# Nanobody substitutions against a YabP/YqfC family sporulation protein

Our target was a YabP/YqfC family sporulation protein from Faecousia: MKRGKNLAQRLTLPQEVVSQGPLAELHGNTSVCIENHGGILEYTDTRVCIAVQRGTLTVSGCGLRILRMTQRRVEIGGTIRCVEVS

Our starting nanobody, numbered sequentially along its chain, was: QVQLQQSGGGLVQAGGSLRLSCAASGRTFRRYAFGWFRQAPGKEREFVGGILRILNITTYADSVRGRFTISRDDAKATVYLQMNSLKPEDTAVYYCATNNDGDFSVSEEDYKIWGQGTQVTVSS

Modelled complex:
Amino acid sequence: MKRGKNLAQRLTLPQEVVSQGPLAELHGNTSVCIENHGGILEYTDTRVCIAVQRGTLTVSGCGLRILRMTQRRVEIGGTIRCVEVS
Amino acid sequence: QVQLQQSGGGLVQAGGSLRLSCAASGRTFRRYAFGWFRQAPGKEREFVGGILRILNITTYADSVRGRFTISRDDAKATVYLQMNSLKPEDTAVYYCATNNDGDFSVSEEDYKIWGQGTQVTVSS
């Protein structure tokens, strides 16, 4: 899966903002790796909220913890029940 | 490149407390994430806990959660590991670690910059 679309609101937003939407990769229900994140907004053992292009990506579950974080990627481990983009 | 100087540690009775310090050289301390690791005799080095740059988020191995607390003092460029309710199984050499790029990981192989190690011995 490549980056997001580059057909965003051309009148008001830069193309790279829309074209760099989040990429999320689930590994079973034990970890998720998110690329193109804007940082962590909320972090608890049941809920991790990640800033993404034009919204929020929320990981819900139990035993959630940050396993790795770079400027481009964040990896969350634990028991994952839901990944929601809003 | 940042260098890490550790201090603290020593001998303590079970149930006691110690605070380990990890002083970082360099102008960019606030941009770094730090990991704490430990290695008991005859065992592999294991992750203890870490502190991310963002929101001072901390994370801990299950074996120490609730007993250990990681904090940072930006003015002193120092990361602390406060260890409470110590048990004999906490006996180990403790290491702090970081990277030039500020990346965080629970995996020791992802770190290039390490402190020299501090012995903690918990007597029963």

Every structure and binding change here came from a computational model, and none was measured.

## 1. Ile54Thr and Ser105Leu

The binder's Ile54, in CDR2, rested against target Met69, while Ser105, in CDR3, grazed target Leu67 and Arg68. Ile54Thr with Ser105Leu left the nanobody a far weaker predicted binder. No reliable pose emerged, and either substitution could have been responsible. The starting design remained our parent sequence, the best so far.

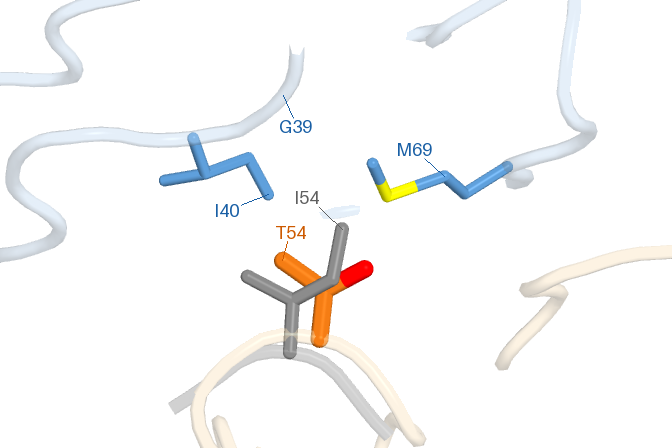
Ile54Thr overlaid on the earlier pose near target Gly39, Ile40 and Met69, with the old side chain gray, the new one orange and target residues blue. Here and below, any dashes link polar atoms that lie close in one sampled model; a bond that most other predictions lack is treated as absent in the text.

## 2. Glu108Pro and Lys112Asp

Neither Glu108 nor Lys112, both in CDR3, contacted the target steadily. Introducing Glu108Pro and Lys112Asp raised the predicted affinity, and we carried both forward.

The new residues made no steady contact either, but look elsewhere. Binder Thr59 now packed against target Tyr43, binder Phe104 reached target Arg68, and the binder's Arg65 formed a salt bridge with target Asp45, while Ile54 lost its contact with target Met69. The effect was probably indirect, perhaps through the shape of the loop.

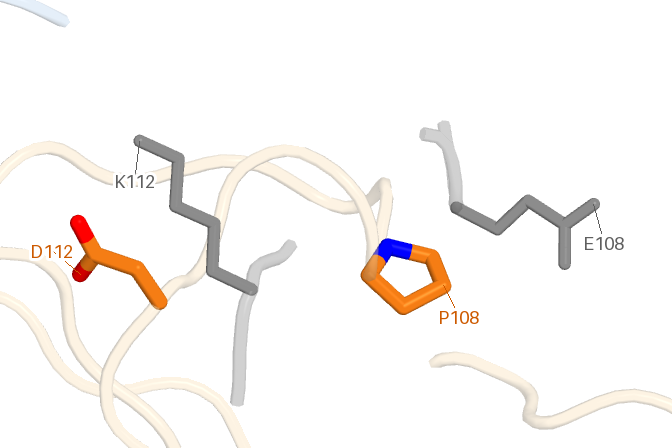
Glu108Pro and Lys112Asp, with no target residue close enough to draw.

## 3. Leu55Gly and Ser107Asp

Leu55, in CDR2, brushed target Ile40, and Ser107, in CDR3, brushed target Arg68. With Leu55Gly and Ser107Asp, binding was expected to increase, and this variant became the parent sequence.

Gly55 had no steady contact, but Asp107 formed a salt bridge with Arg68, which already paired with the binder's Asp110. A second carboxylate beside that positive charge was the likely benefit, although the glycine may have contributed.

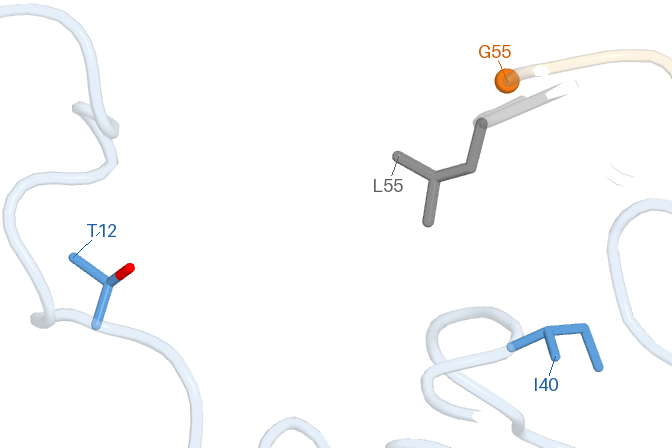
Leu55Gly near target Thr12 and Ile40.

## 4. Thr58Trp and Phe104Glu

Thr58, in CDR2, only skimmed target Tyr43. Phe104 lay against target Ile66, Leu67 and Arg68, with a backbone hydrogen bond to Met69. Thr58Trp with Phe104Glu made a far weaker binder in the model, so we kept the parent sequence.

The variant could not be placed with confidence. Putting a charge on a largely hydrophobic strand was plausibly costly, though the bulky tryptophan was also a suspect.

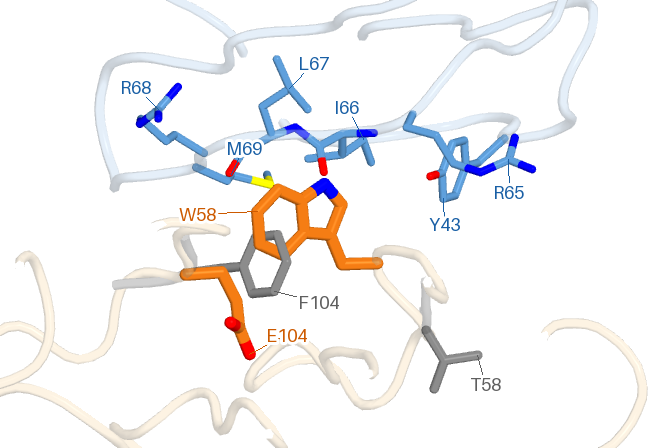
Phe104Glu and Thr58Trp overlaid on the earlier pose, with target Tyr43 and Arg65 through Met69.

## 5. Tyr32Lys and Arg53Trp

Tyr32, in CDR1, had no steady target contact, and Arg53, in CDR2, just reached target Gln71. Introducing Tyr32Lys and Arg53Trp kept the predicted affinity about level, and neither was retained.

Lys32 stayed out of contact, while Trp53 settled against target Met69 and Thr70. Notice that extra packing brought no net gain in this pairing.

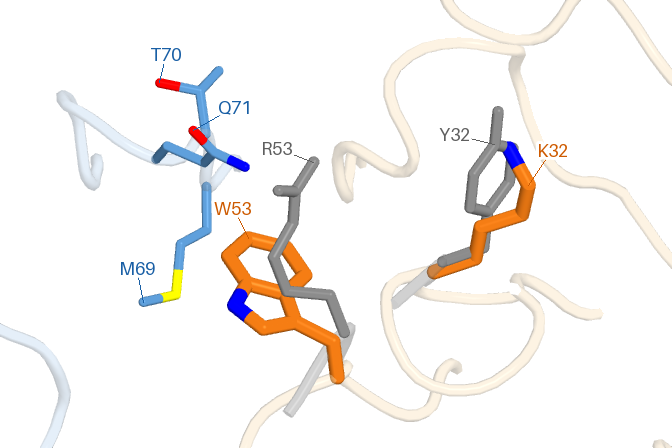
Arg53Trp and Tyr32Lys, with target Met69, Thr70 and Gln71.

## 6. Leu52Tyr, Arg53Ser, Phe104Glu and Asp107Ala

In CDR2, Leu52 packed against target Met69 and Arg53 grazed Gln71. In CDR3, Phe104 covered the target strand and Asp107 paired with Arg68. With Leu52Tyr, Arg53Ser, Phe104Glu and Asp107Ala, binding was expected to fall sharply below that of the parent sequence.

We got no dependable pose. Losing both an aromatic ring and a salt bridge was a plausible cause, but the four effects could not be separated.

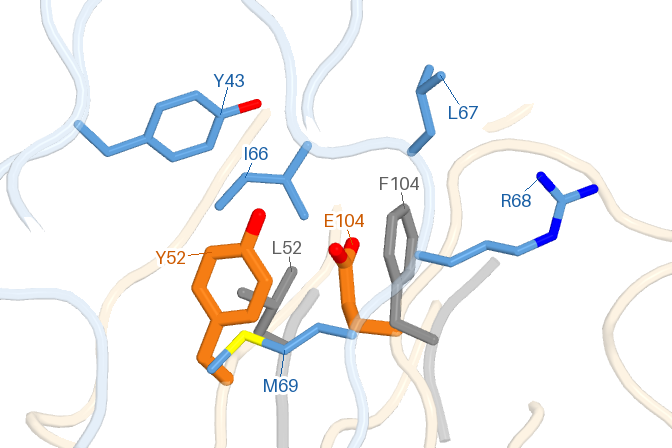
Phe104Glu and Leu52Tyr, with target Tyr43 and Ile66 through Met69.

## 7. Leu52Val and Thr59Leu

Leu52 sat against target Met69, while Thr59, also in CDR2, both packed against and hydrogen-bonded to target Tyr43. Leu52Val with Thr59Leu left a weaker predicted binder, and we set it aside.

Val52 still reached Met69, and Leu59 touched Tyr43 and Ile66, but the hydrogen bond was gone. That suggested a small hydroxyl-bearing side chain suited this spot better than added hydrophobic surface.

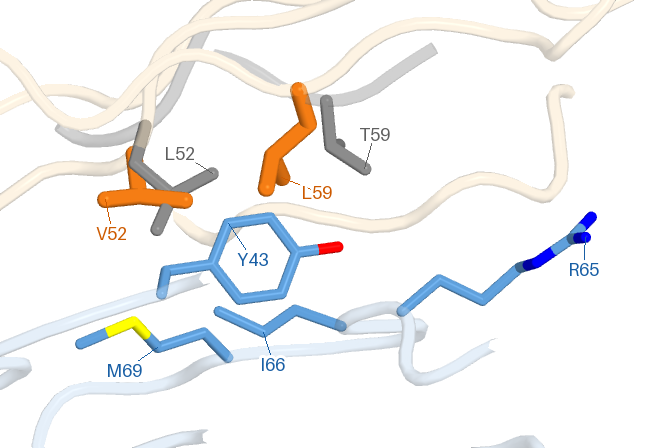
Thr59Leu and Leu52Val, with target Tyr43, Arg65, Ile66 and Met69.

## 8. Arg53Thr and Val106Phe

Arg53 had only marginal contact with target Gln71. Val106, in CDR3, packed against target Leu67, and their backbones were hydrogen-bonded. Introducing Arg53Thr and Val106Phe greatly lowered the computed affinity, so the parent sequence stayed.

Thr53 made no steady contact. Phe106 kept both interactions with Leu67 and also reached target Arg65, but the binder shifted position. The ring may have been too large for the original arrangement.

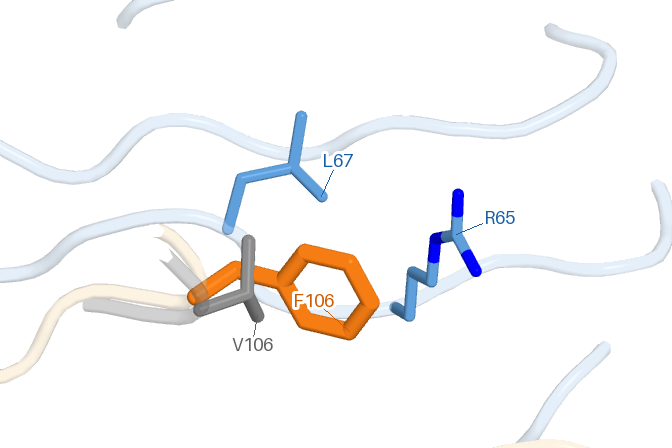
Val106Phe near target Arg65 and Leu67, with the old binder overlaid on the new pose.

## 9. Thr28Asp, Ile54Asn, Asn100Lys and Asp101Glu

Thr28 in CDR1, Ile54 in CDR2, and Asn100 and Asp101 in CDR3 all lacked steady target contact in the parent sequence. With Thr28Asp, Ile54Asn, Asn100Lys and Asp101Glu, binding was expected to increase, and all four were carried forward.

None of the replacements touched the target steadily, so contacts did not explain this gain.

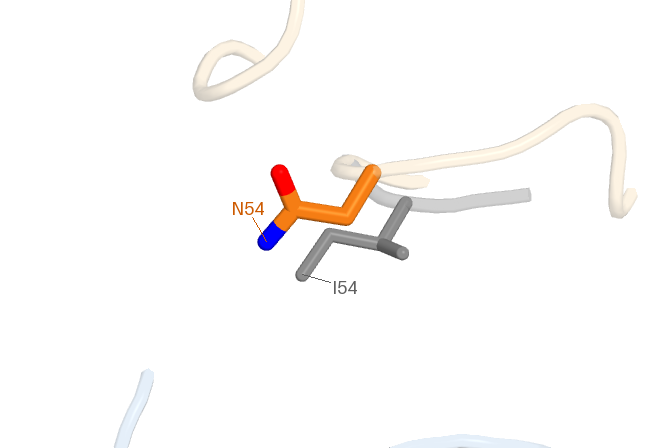
Ile54Asn, with the old binder overlaid on the new pose and no target residue close enough to draw.

## 10. Ser105Thr and Asp110Glu

Ser105 lightly touched target Leu67 and Arg68, and Asp110, also in CDR3, formed a salt bridge with Arg68. Ser105Thr with Asp110Glu gave a far weaker predicted binder, which we discarded.

Thr105 packed against Arg68 and hydrogen-bonded to it, and Glu110 kept its salt bridge. But the binder's Asp107 lost its own. These conservative substitutions seemed to disturb a closely fitted arrangement around the arginine.

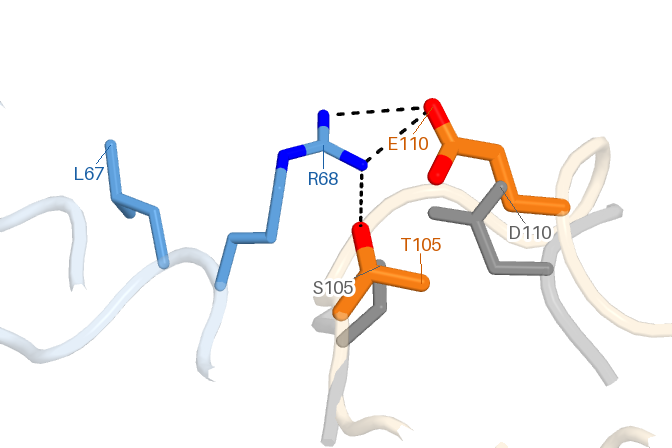
Ser105Thr and Asp110Glu, with target Leu67 and Arg68.

## 11. Ile57Arg and Asp110Glu

Ile57, in CDR2, nestled against target Ile40 and Tyr43, while Asp110 paired with target Arg68. Introducing Ile57Arg and Asp110Glu sharply lowered the predicted affinity, leaving the parent sequence in place.

No convincing pose was found. Arginine was probably a poor match for that hydrophobic patch, but Glu110 had now appeared in two much weaker variants and might have shared the blame.

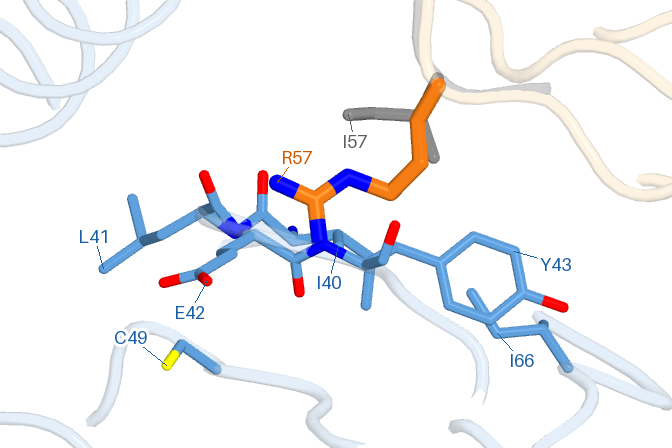
Ile57Arg overlaid on the earlier pose, with target residues including Ile40, Tyr43 and Ile66.

## 12. Leu52Met, Arg53Asn, Thr58Ile and Phe104Trp

By now Leu52 only grazed target Ile40, Ile66 and Met69. Arg53 brushed Thr70 and Gln71, Thr58 brushed Tyr43, and Phe104 still lay along the target strand. With Leu52Met, Arg53Asn, Thr58Ile and Phe104Trp, binding was expected to decrease, and we kept none of them.

Met52 packed against Tyr43, Ile66 and Met69, while Asn53 and Ile58 made little or no contact. Trp104 kept the backbone bond to Met69, packed against Ile66, Arg68 and Met69, and hydrogen-bonded to Ile66's backbone. However, it no longer packed against Leu67, and binder Thr59 lost its hydrogen bond to Tyr43. Those losses may have outweighed the gains.

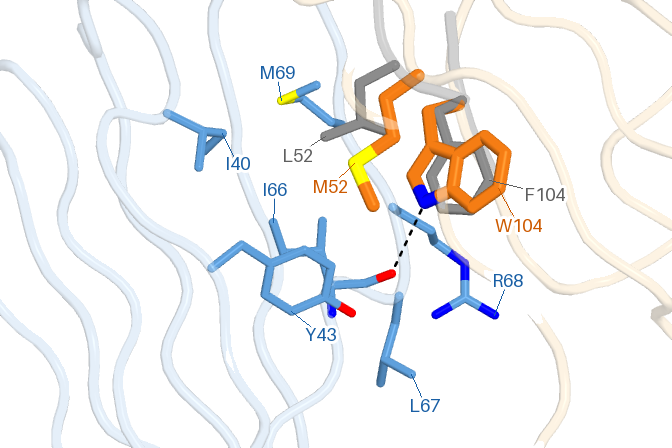
Phe104Trp and Leu52Met, with target Ile40, Tyr43 and Ile66 through Met69.

## 13. Ser105Arg and Asp107Asn

Ser105 skimmed target Leu67 and Arg68, and Asp107 held its salt bridge to Arg68. Ser105Arg with Asp107Asn left a far weaker binder in the model, so the parent sequence stood.

The pose was uncertain. Adding a positive charge and removing a negative one beside Arg68 probably worked against the interface.

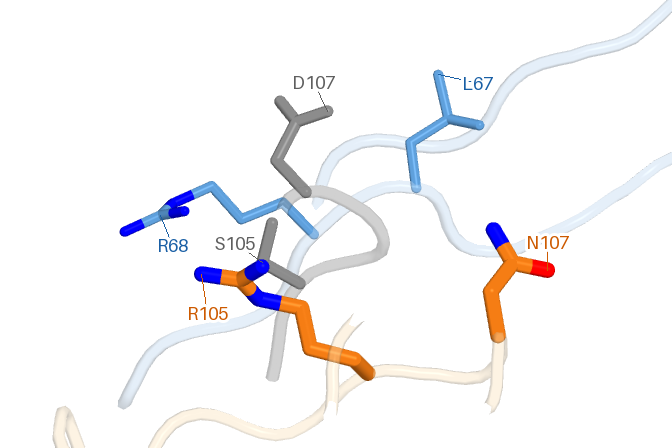
Ser105Arg and Asp107Asn, with target Leu67 and Arg68.

## 14. Thr59Leu and Ser105Glu

Thr59 packed against target Tyr43 and hydrogen-bonded to it, while Ser105 lay at the edge of target Leu67 and Arg68. Introducing Thr59Leu and Ser105Glu greatly lowered the predicted affinity, and we dropped both.

There was no trustworthy pose. Leu59 had retained one when paired with Val52, so suspicion fell on Glu105. Even with a charge complementary to Arg68, it may have been too large.

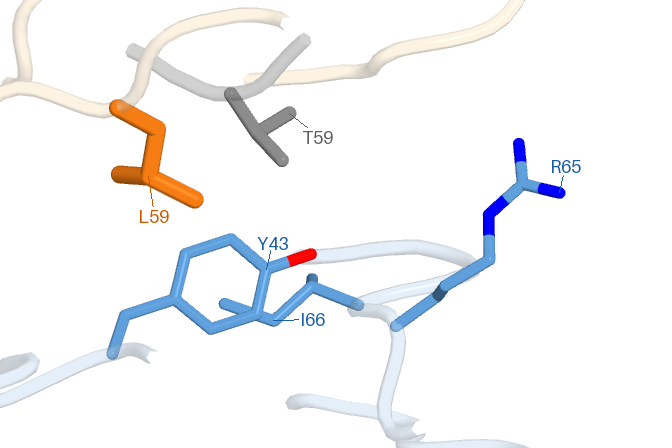
Thr59Leu, with target Tyr43, Arg65 and Ile66.

## 15. Arg53Ser, Thr58Ala, Phe104Tyr and Asp107Asn

Arg53 grazed target Thr70 and Gln71, and Thr58 grazed Tyr43. Phe104 and Asp107 both engaged target Arg68, through packing and charge respectively. With Arg53Ser, Thr58Ala, Phe104Tyr and Asp107Asn, binding was expected to drop far below that of the parent sequence.

The binder shifted. Ala58 still brushed Tyr43, while Ser53 and Asn107 had no steady contact. Tyr104 kept Ile66, Leu67 and the backbone bond to Met69, but lost Arg68. A looser hold on that arginine was a likely contributor.

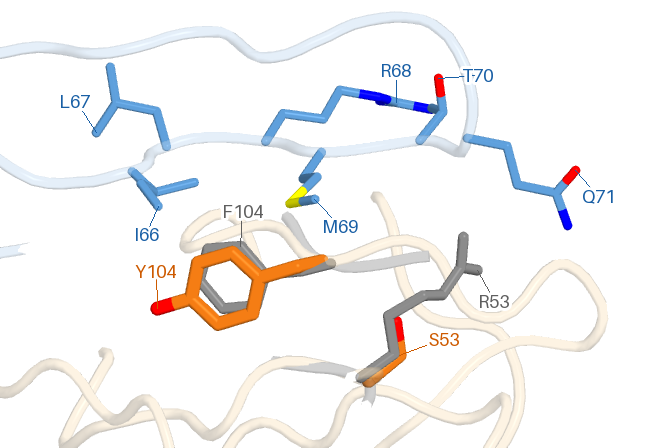
Phe104Tyr and Arg53Ser, with target Ile66 through Gln71.

## 16. Leu52Trp, Arg53Gly, Thr58Phe and Thr59Arg

Leu52, Arg53 and Thr58 touched the target only lightly, whereas Thr59 had its packing and hydrogen bond with target Tyr43. Leu52Trp, Arg53Gly, Thr58Phe and Thr59Arg together made a far weaker predicted binder, and none was retained.

Trp52 packed against target Ile66 and Met69, while Gly53 and Phe58 made little or no contact. Arg59 left Tyr43, hydrogen-bonded to Ile66's backbone and pressed against the target's Arg65. Repulsion between the two arginines may have compounded the loss of Tyr43.

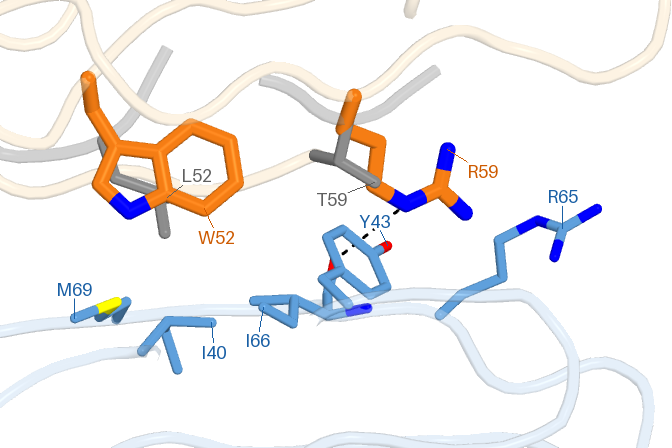
Thr59Arg and Leu52Trp, with target Ile40, Tyr43, Arg65, Ile66 and Met69.

## What this target wanted

The best design was variant 9, predicted to bind far better than the start, with a confidently modelled interface: QVQLQQSGGGLVQAGGSLRLSCAASGRDFRRYAFGWFRQAPGKEREFVGGILRNGNITTYADSVRGRFTISRDDAKATVYLQMNSLKPEDTAVYYCATNKEGDFSVDPEDYDIWGQGTQVTVSS

It carried Thr28Asp, Ile54Asn, Leu55Gly, Asn100Lys, Asp101Glu, Ser107Asp, Glu108Pro and Lys112Asp. Of these, only Asp107 made steady contact with the target.

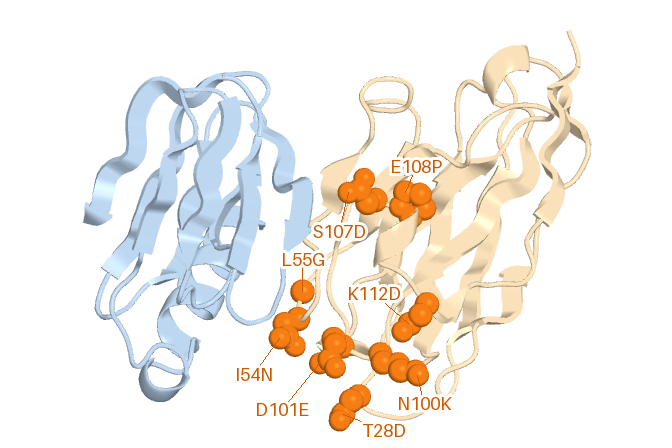
The final complex, with the target pale blue, the binder pale orange and side chains that differ from the start shown as orange spheres.

So what did the predictions favor? First, they favored CDR3 lying along the target strand from Ile66 to Met69. Binder Phe104 and Val106 supplied hydrophobic packing and backbone hydrogen bonds, and Asp103 rested against target Thr70. Second, they favored short acidic side chains, Asp107 and Asp110, at target Arg68, with a small serine at binder position 105.

Third, they favored a hydrophobic Ile57 against target Ile40 and Tyr43, with Thr59 offering a hydroxyl to Tyr43. The framework added salt bridges from binder Asp62 to target Arg65 and from binder Arg65 to target Asp45, although the two arginines sat close together.

Because substitutions always came in groups, the warnings remained inferences. The predictions argued against charge at binder positions 57, 59 and 104, extra bulk at 104, 105 and 106, neutralizing Asp107 and lengthening Asp110. Added packing generally failed to help when it came at the cost of the hydrogen bond to Tyr43 or a salt bridge to Arg68.